Nanobody design against a hemerythrin-like domain-containing protein

Target, a hemerythrin-like domain-containing protein from Lignipirellula cremea: MFTSDDSHTWLRHLQIQHRSINDRLLRLENERIPSLEALVGRPPSLLLEDLQELRTELVQHFQQEEEGGCLEEALSRCPSLCEEVRRIEGEHPQLLQDLDQIMDSTQKQWDCEEASRVKEAFQNLAHRIRAHEAAESRILIQGFGTHADTA

Starting nanobody binder, numbered sequentially along the chain: QVKLEESGGGLVQAGGSLRLSCAASERILKYYPMAWFRQAPGAEREFVAVISITGTNTYYADSVKGRFTISRDNAKVTVYLQMNNLKREDTAVYFCAVPEYIPTNIEGLRPLYWGQGTQVTVSS

The two are predicted to dock like this:
């Protein structure tokens, strides 16, 4: 049975993971993505390494979200969340698949068009990851918190 | 800890069909693409098929295209390889595999984890 102490511990863990993921996204946005056109003619191996680390962190985060049962418990406490929980859970594989396509692009012949495509795709992915985490936080606050009806 | 268990191999006559199964974990099927490779005696492992995390993209080696179908069933936590119109050259040990991602060039597919393999033998 999911208890009040368990929910506070899991929520804190998820918030720590959200901050860690956002810090990694900021590092990529500030240090790797702006320099992509300067690498024309050479595969961006440092970007690939950082993207692989992001992938590992996202898998760990999504797994802990689902193994801990927080989304299921939030739905149990607030059944009106059903469609939003289903949407959030469905986003996990799509986010990873899109990250994988960016990682694959870093292994192609590198030119200005590919660098521009990767830059745009990563900016879109980073935005969607942040939006996913915000929606997830709202679901958990609504299911467990004192302001469950706010969006 | 990743455990992949293949089953469904065996002896089949040319022209026949066989369905291989790969039991994996829910975590693996939810977060990784899944692939099949095969290895004939004295040969290197070769790519057969791969399916994306969502199941929306599938890719096949030219030698099996149109005859083999990869699929996934999340409720049963299983990946399948349906093999139709089998030929003698399909005789091999078939391996379930977990690549990190699906590259645009399939020759660059690099699995992180492998199953133990299941023997498929196609007789004349």
């Amino acid at each position: 049975m999911f208890t009040s102490d368990d929910s506070h511990t899991w929520l804190r863990h998820l918030q720590i993971q959200h901050r860690s993921i956002n810090d990694r996204l900021l590092r990529l946005e500030n240090e790797r993505i702006p320099s992509l056109e300067a690498l024309v003619g050479r595969p961006p191996s440092l970007l690939l390494e950082d993207l692989q680390e992001l992938r590992t962190e996202l898998v760990q985060h999504f797994q802990q979200e689902e193994e801990g049962g927080c989304l299921e418990e939030a739905l149990s406490r607030c059944p009106s969340l059903c469609e939003e929980v289903r949407r959030i859970e469905g986003e996990h594989p799509q986010l990873l698949q899109d990250l994988d396509q960016i990682m694959d692009s870093t292994q192609k012949q590198w030119d200005c068009e590919e660098a521009s495509r990767v830059k745009e795709a990563f900016q879109n992915l980073a935005h969607r990851i942040r939006a996913h985490e915000a929606a997830e936080s709202r679901i958990l606050i609504q299911g467990f918190g004192t302001h469950a009806d706010t969006a | 800890q990743v455990k992949l268990e293949e089953s469904g191999g065996g002896l089949v006559q040319a022209g026949g069909s066989l369905r291989l199964s790969c039991a994996a974990s829910e975590r693996i099927l939810k977060y990784y693409p899944m692939a099949w490779f095969r290895q004939a005696p004295g040969a290197e492992r070769e790519f057969v098929a791969v399916i994306s995390i969502t199941g929306t993209n599938t890719y096949y080696a030219d030698s099996v295209k149109g005859r083999f179908t990869i699929s996934r069933d999340n409720a049963k936590v299983t990946v399948y390889l349906q093999m139709n119109n089998l030929k003698r050259e399909d005789t091999a040990v078939y391996f379930c595999a977990v690549p990190e991602y699906i590259p645009t060039n399939i020759e660059g597919l690099r699995p992180l984890y492998w199953g133990q393999g299941t023997q498929v033998t196609v007789s004349s």

All structures and binding effects here are computed predictions that only experiments could confirm.

1. The first trial changed the binder's I to S at position 28 (CDR1) and N to I at position 57 (CDR2). The variant was predicted to perform far better than the starting design and became the parent sequence. S28 brushed target V59 and Q63, whereas I28 had lacked a stable contact; I57, like N57, grazed target Q97 and Q101. Elsewhere, binder E100 gained a hydrogen bond to target Q52 and contact with M103, so the benefit may have been indirect.

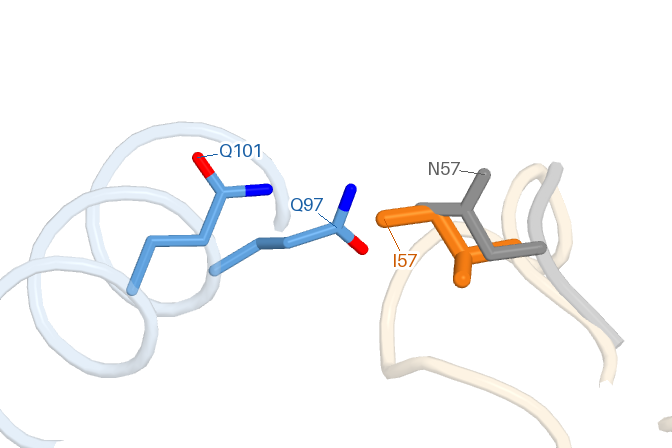
N to I at position 57 with target Q97 and Q101, showing the old side chain in gray, the new in orange and target residues in blue. The close-ups each come from a single predicted structure, whose polar contacts are dashed; the text counts only contacts that most of the models share.

2. With K to N at position 30 and P to Y at position 33, both in CDR1, predicted binding deteriorated sharply. K30 had formed a salt bridge with target E66, and P33 had lightly touched target R55 and D100. The variant could not be placed reliably, perhaps because it lost a positive charge or proline's restraint on the loop.

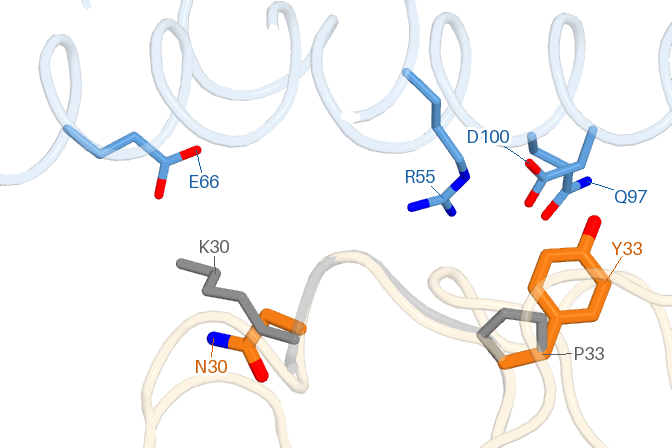
K to N at position 30 and P to Y at position 33, overlaid on the parent pose with target R55, E66 and D100.

3. Y to F at position 31 (CDR1), with E to A at position 100 and I to L at position 102 (CDR3), neither helped nor hurt modelled binding, and the parent sequence stayed. F31 lost tyrosine's hydrogen bond to target E66 but still nestled against V59, F62, Q63 and L96, adding H92. A100 gave up the hydrogen bond to target Q52, while L102 remained peripheral. The ring at position 31 therefore seemed more important than its hydroxyl, although opposing effects may have cancelled.

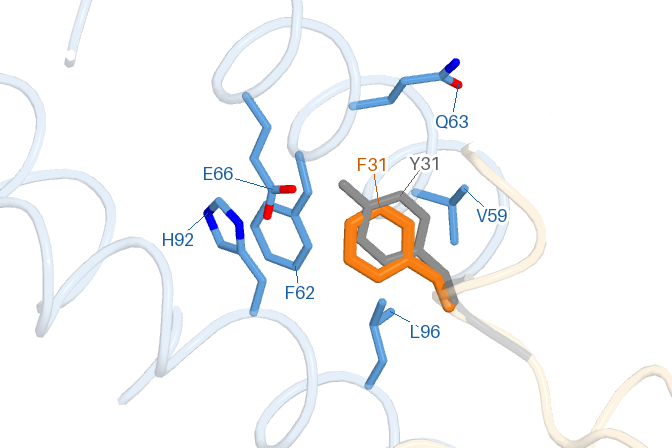
Y to F at position 31 with target V59, F62, Q63, E66, H92 and L96.

4. The variant with K to R at position 30, I to V at position 53 (CDR2) and I to L at position 102 performed better in the predictions and became the parent sequence. R30 formed salt bridges with target E66 and E67, where lysine had reached only E66. The smaller V53 kept contact with target P93 but lost L96 and Q97, and L102 skimmed target D100 and D104. Arginine's broad charged group plausibly suited the acidic pair, though its contribution was not isolated.

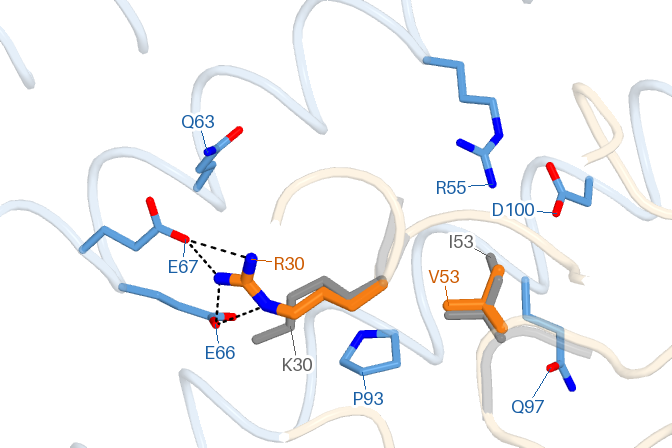
K to R at position 30 and I to V at position 53 with target E66, E67, P93 and Q97.

5. For Y to I at position 31 with T to I at position 104 (CDR3), binding was expected to weaken greatly. Y31 had rested against target V59, F62, Q63 and L96, and T104 had hydrogen-bonded to target D104 through both backbone and side chain. No dependable complex emerged, and losing either the ring or threonine's hydroxyl could have been responsible.

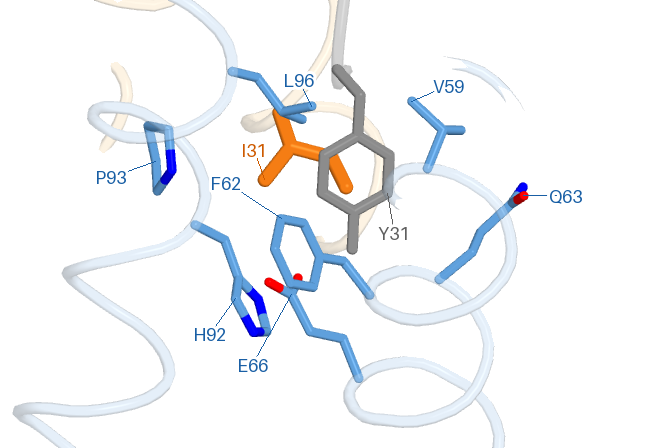
Y to I at position 31 with target V59, F62, Q63 and L96.

6. R to Y at position 30 with T to L at position 54 (CDR2) hurt predicted binding. Y30 lay against target P93 instead of bridging to E66 and E67. L54 kept threonine's packing and backbone hydrogen bond but lost the side-chain bond to target Q97. A new salt bridge from binder R27 to target E66 apparently did not offset these polar losses.

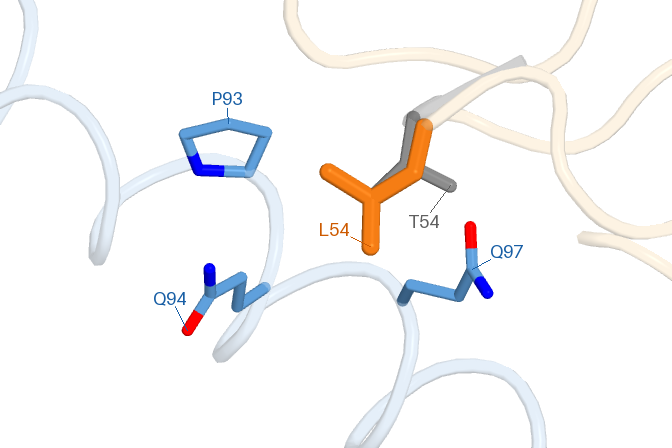
T to L at position 54 with target P93, Q94 and Q97.

7. The variant with R to S at position 30 and T to Q at position 56 (CDR2) was computed to perform worse than the parent sequence. Short, neutral S30 lost both salt bridges and found no lasting partner. Q56 only grazed target Q94 and Q97, where T56 had hydrogen-bonded to Q97, and binder T54 also lost its backbone bond to that residue. Either site could have explained the decline.

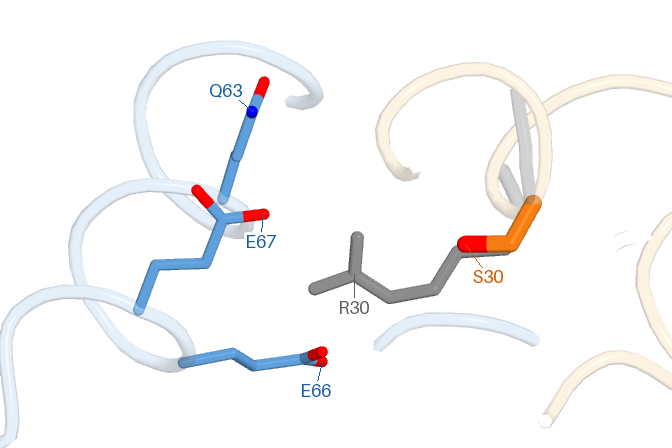
R to S at position 30 with target Q63, E66 and E67.

8. With Y to R at position 31 and T to S at position 56, modelled binding deteriorated severely, leaving no trustworthy placement. Serine retained a hydroxyl that might have replaced threonine's at target Q97. The likelier cause was exchanging the aromatic ring for a charged chain beside the hydrophobic target residues V59, F62 and L96.

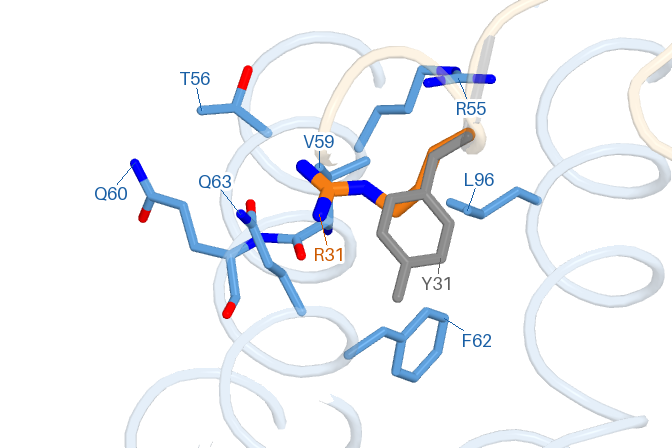
Y to R at position 31, overlaid on the parent pose with target R55, V59, F62 and L96.

9. Y to N at position 31 with Y to W at position 101 (CDR3) badly hurt predicted binding, and the variant's contacts were uncertain. Small, polar asparagine was probably a poor substitute for the ring beside target F62. Y101 had lain against target D100, M103 and D104, where tryptophan may also have been too bulky.

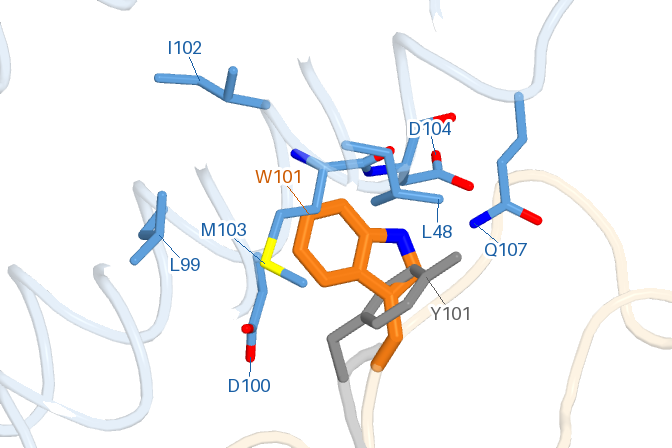
Y to W at position 101, overlaid on the parent pose with target D100, M103 and D104.

10. The variant with P to K at position 33 and Y to V at position 101 was predicted to perform far worse than the parent sequence. No reliable binding arrangement was found. Valine may have been too short to cover target D100, M103 and D104 as tyrosine had, while replacing the lightly contacting proline may have altered CDR1's shape.

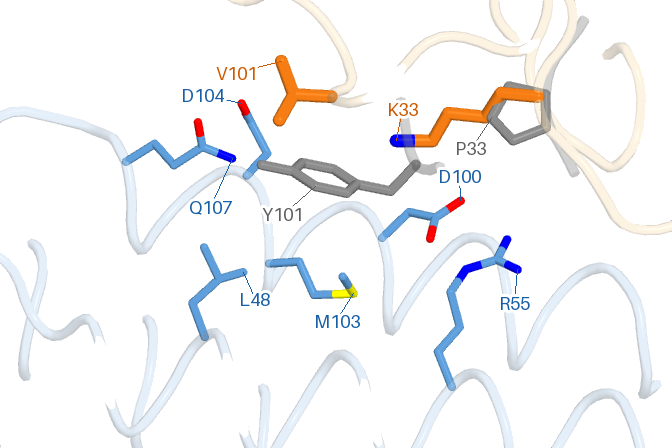
P to K at position 33 and Y to V at position 101, overlaid on the parent pose with target R55, D100, M103 and D104.

11. For T to Q at position 54 with Y to K at position 101, expected binding fell steeply, again without a credible complex. T54 had fitted against target P93, Q94 and Q97, with hydrogen bonds to Q97 that the longer glutamine might not have reproduced. Lysine could in principle have paired with target D100 or D104, but it lacked tyrosine's flat packing surface.

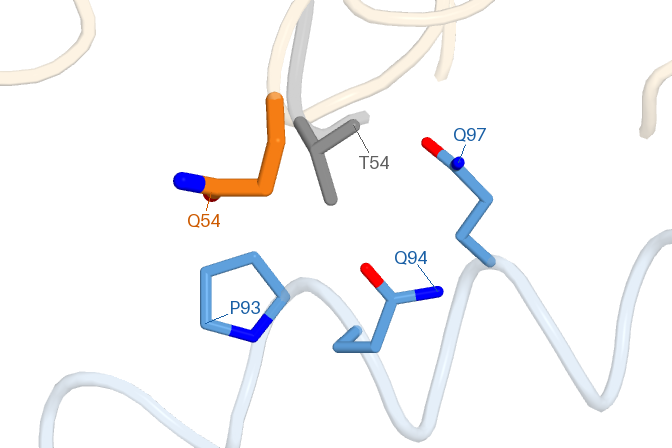
T to Q at position 54, overlaid on the parent pose with target P93, Q94 and Q97.

12. S to H at position 52 with V to I at position 53, both in CDR2, greatly hurt computed binding. H52 still touched target Q97 but lost serine's hydrogen bond to it, while I53 added target L96 to the P93 contact. Because earlier parent sequences had tolerated I53, the bulky histidine was the likelier cause.

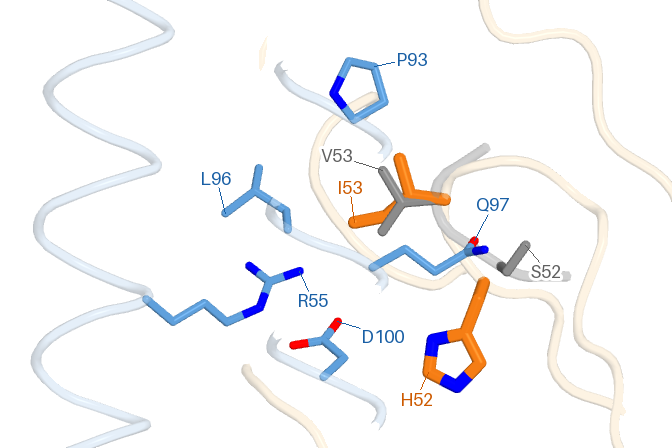
S to H at position 52 and V to I at position 53 with target P93, L96 and Q97.

13. The variant with T to S at position 104 and G to N at position 108, both in CDR3, was predicted to perform better and became the parent sequence. S104 preserved threonine's backbone and side-chain hydrogen bonds to target D104. N108 brushed target Q107, whereas glycine had made no consistent contact. These small differences did not clearly explain the gain.

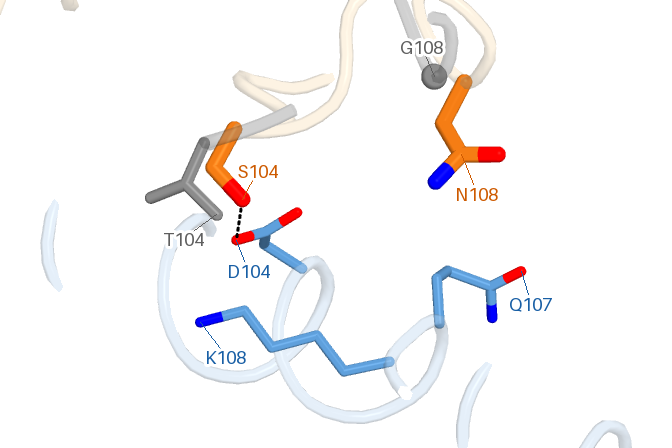
T to S at position 104 and G to N at position 108 with target D104, Q107 and K108.

14. With I to N at position 57 and L to I at position 102, both restoring starting residues, predicted binding deteriorated sharply. I57 had by now settled against target Q97, which N57 only grazed, and binder S52 also lost its packing there. I102 lost a faint contact with target D100. Together with the first trial, this suggested that isoleucine at position 57 was valuable, although it was never tested alone.

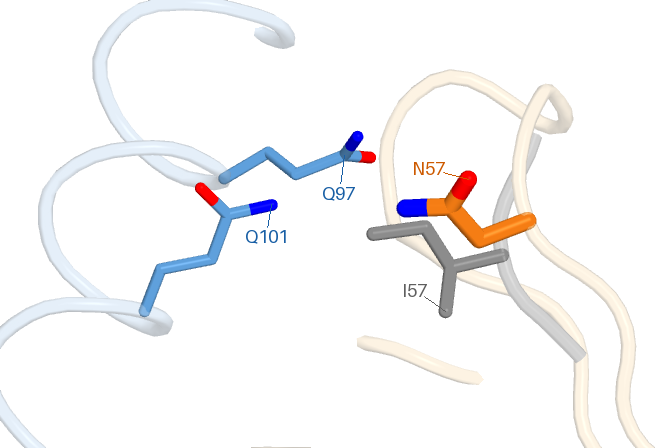
I to N at position 57 with target Q97 and Q101.

15. T to E at position 56 with S to K at position 104 hurt modelled binding. E56 lost the hydrogen bond to target Q97. K104 kept only the backbone bond to target D104 and formed no salt bridge despite its opposite charge. Short hydroxyl side chains seemed to fit these sites better.

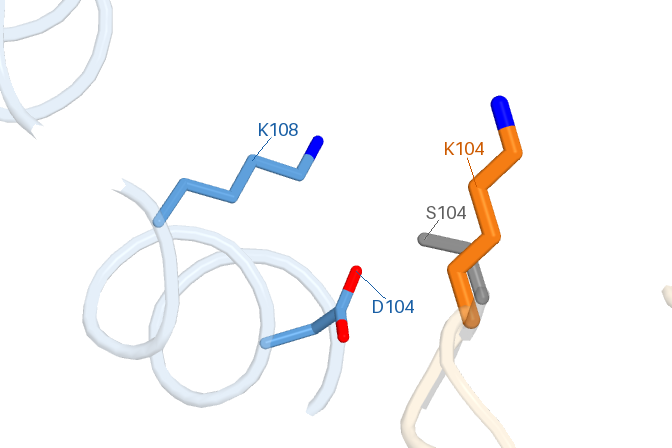
S to K at position 104 with target D104 and K108.

The best design came from trial 13 and was predicted to bind far better than the start. It carried S28, R30, V53, I57, L102, S104 and N108, the mutations retained from trials 1, 4 and 13.

Final sequence: QVKLEESGGGLVQAGGSLRLSCAASERSLRYYPMAWFRQAPGAEREFVAVISVTGTITYYADSVKGRFTISRDNAKVTVYLQMNNLKREDTAVYFCAVPEYLPSNIENLRPLYWGQGTQVTVSS

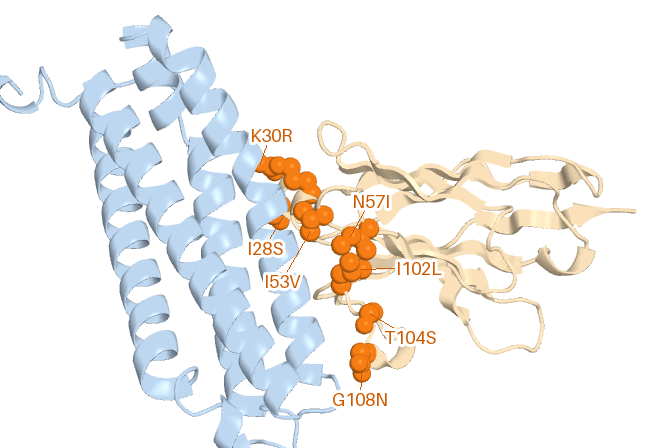
The final complex, with the target in pale blue, the binder in pale orange and side chains that differ from the start as orange spheres.

Because mutations always came in combination, the preferences at individual positions remained inferences. In CDR1, the predictions favored an aromatic ring at position 31 against target V59, F62, Q63 and L96, and a positive residue at position 30, preferably R, facing target E66 and E67. In CDR2, they favored small hydroxyl side chains at positions 52, 54 and 56 to hydrogen-bond with target Q97, supported by hydrophobic residues at 53 and 57. In CDR3, they favored Y101 against target D100, M103 and D104, and S or T at position 104 to bond with target D104. The changes they disfavored were placing nonaromatic residues at position 31, removing the charge at 30, replacing binder P33 or Y101, and exchanging the short hydrogen-bonding side chains for larger ones.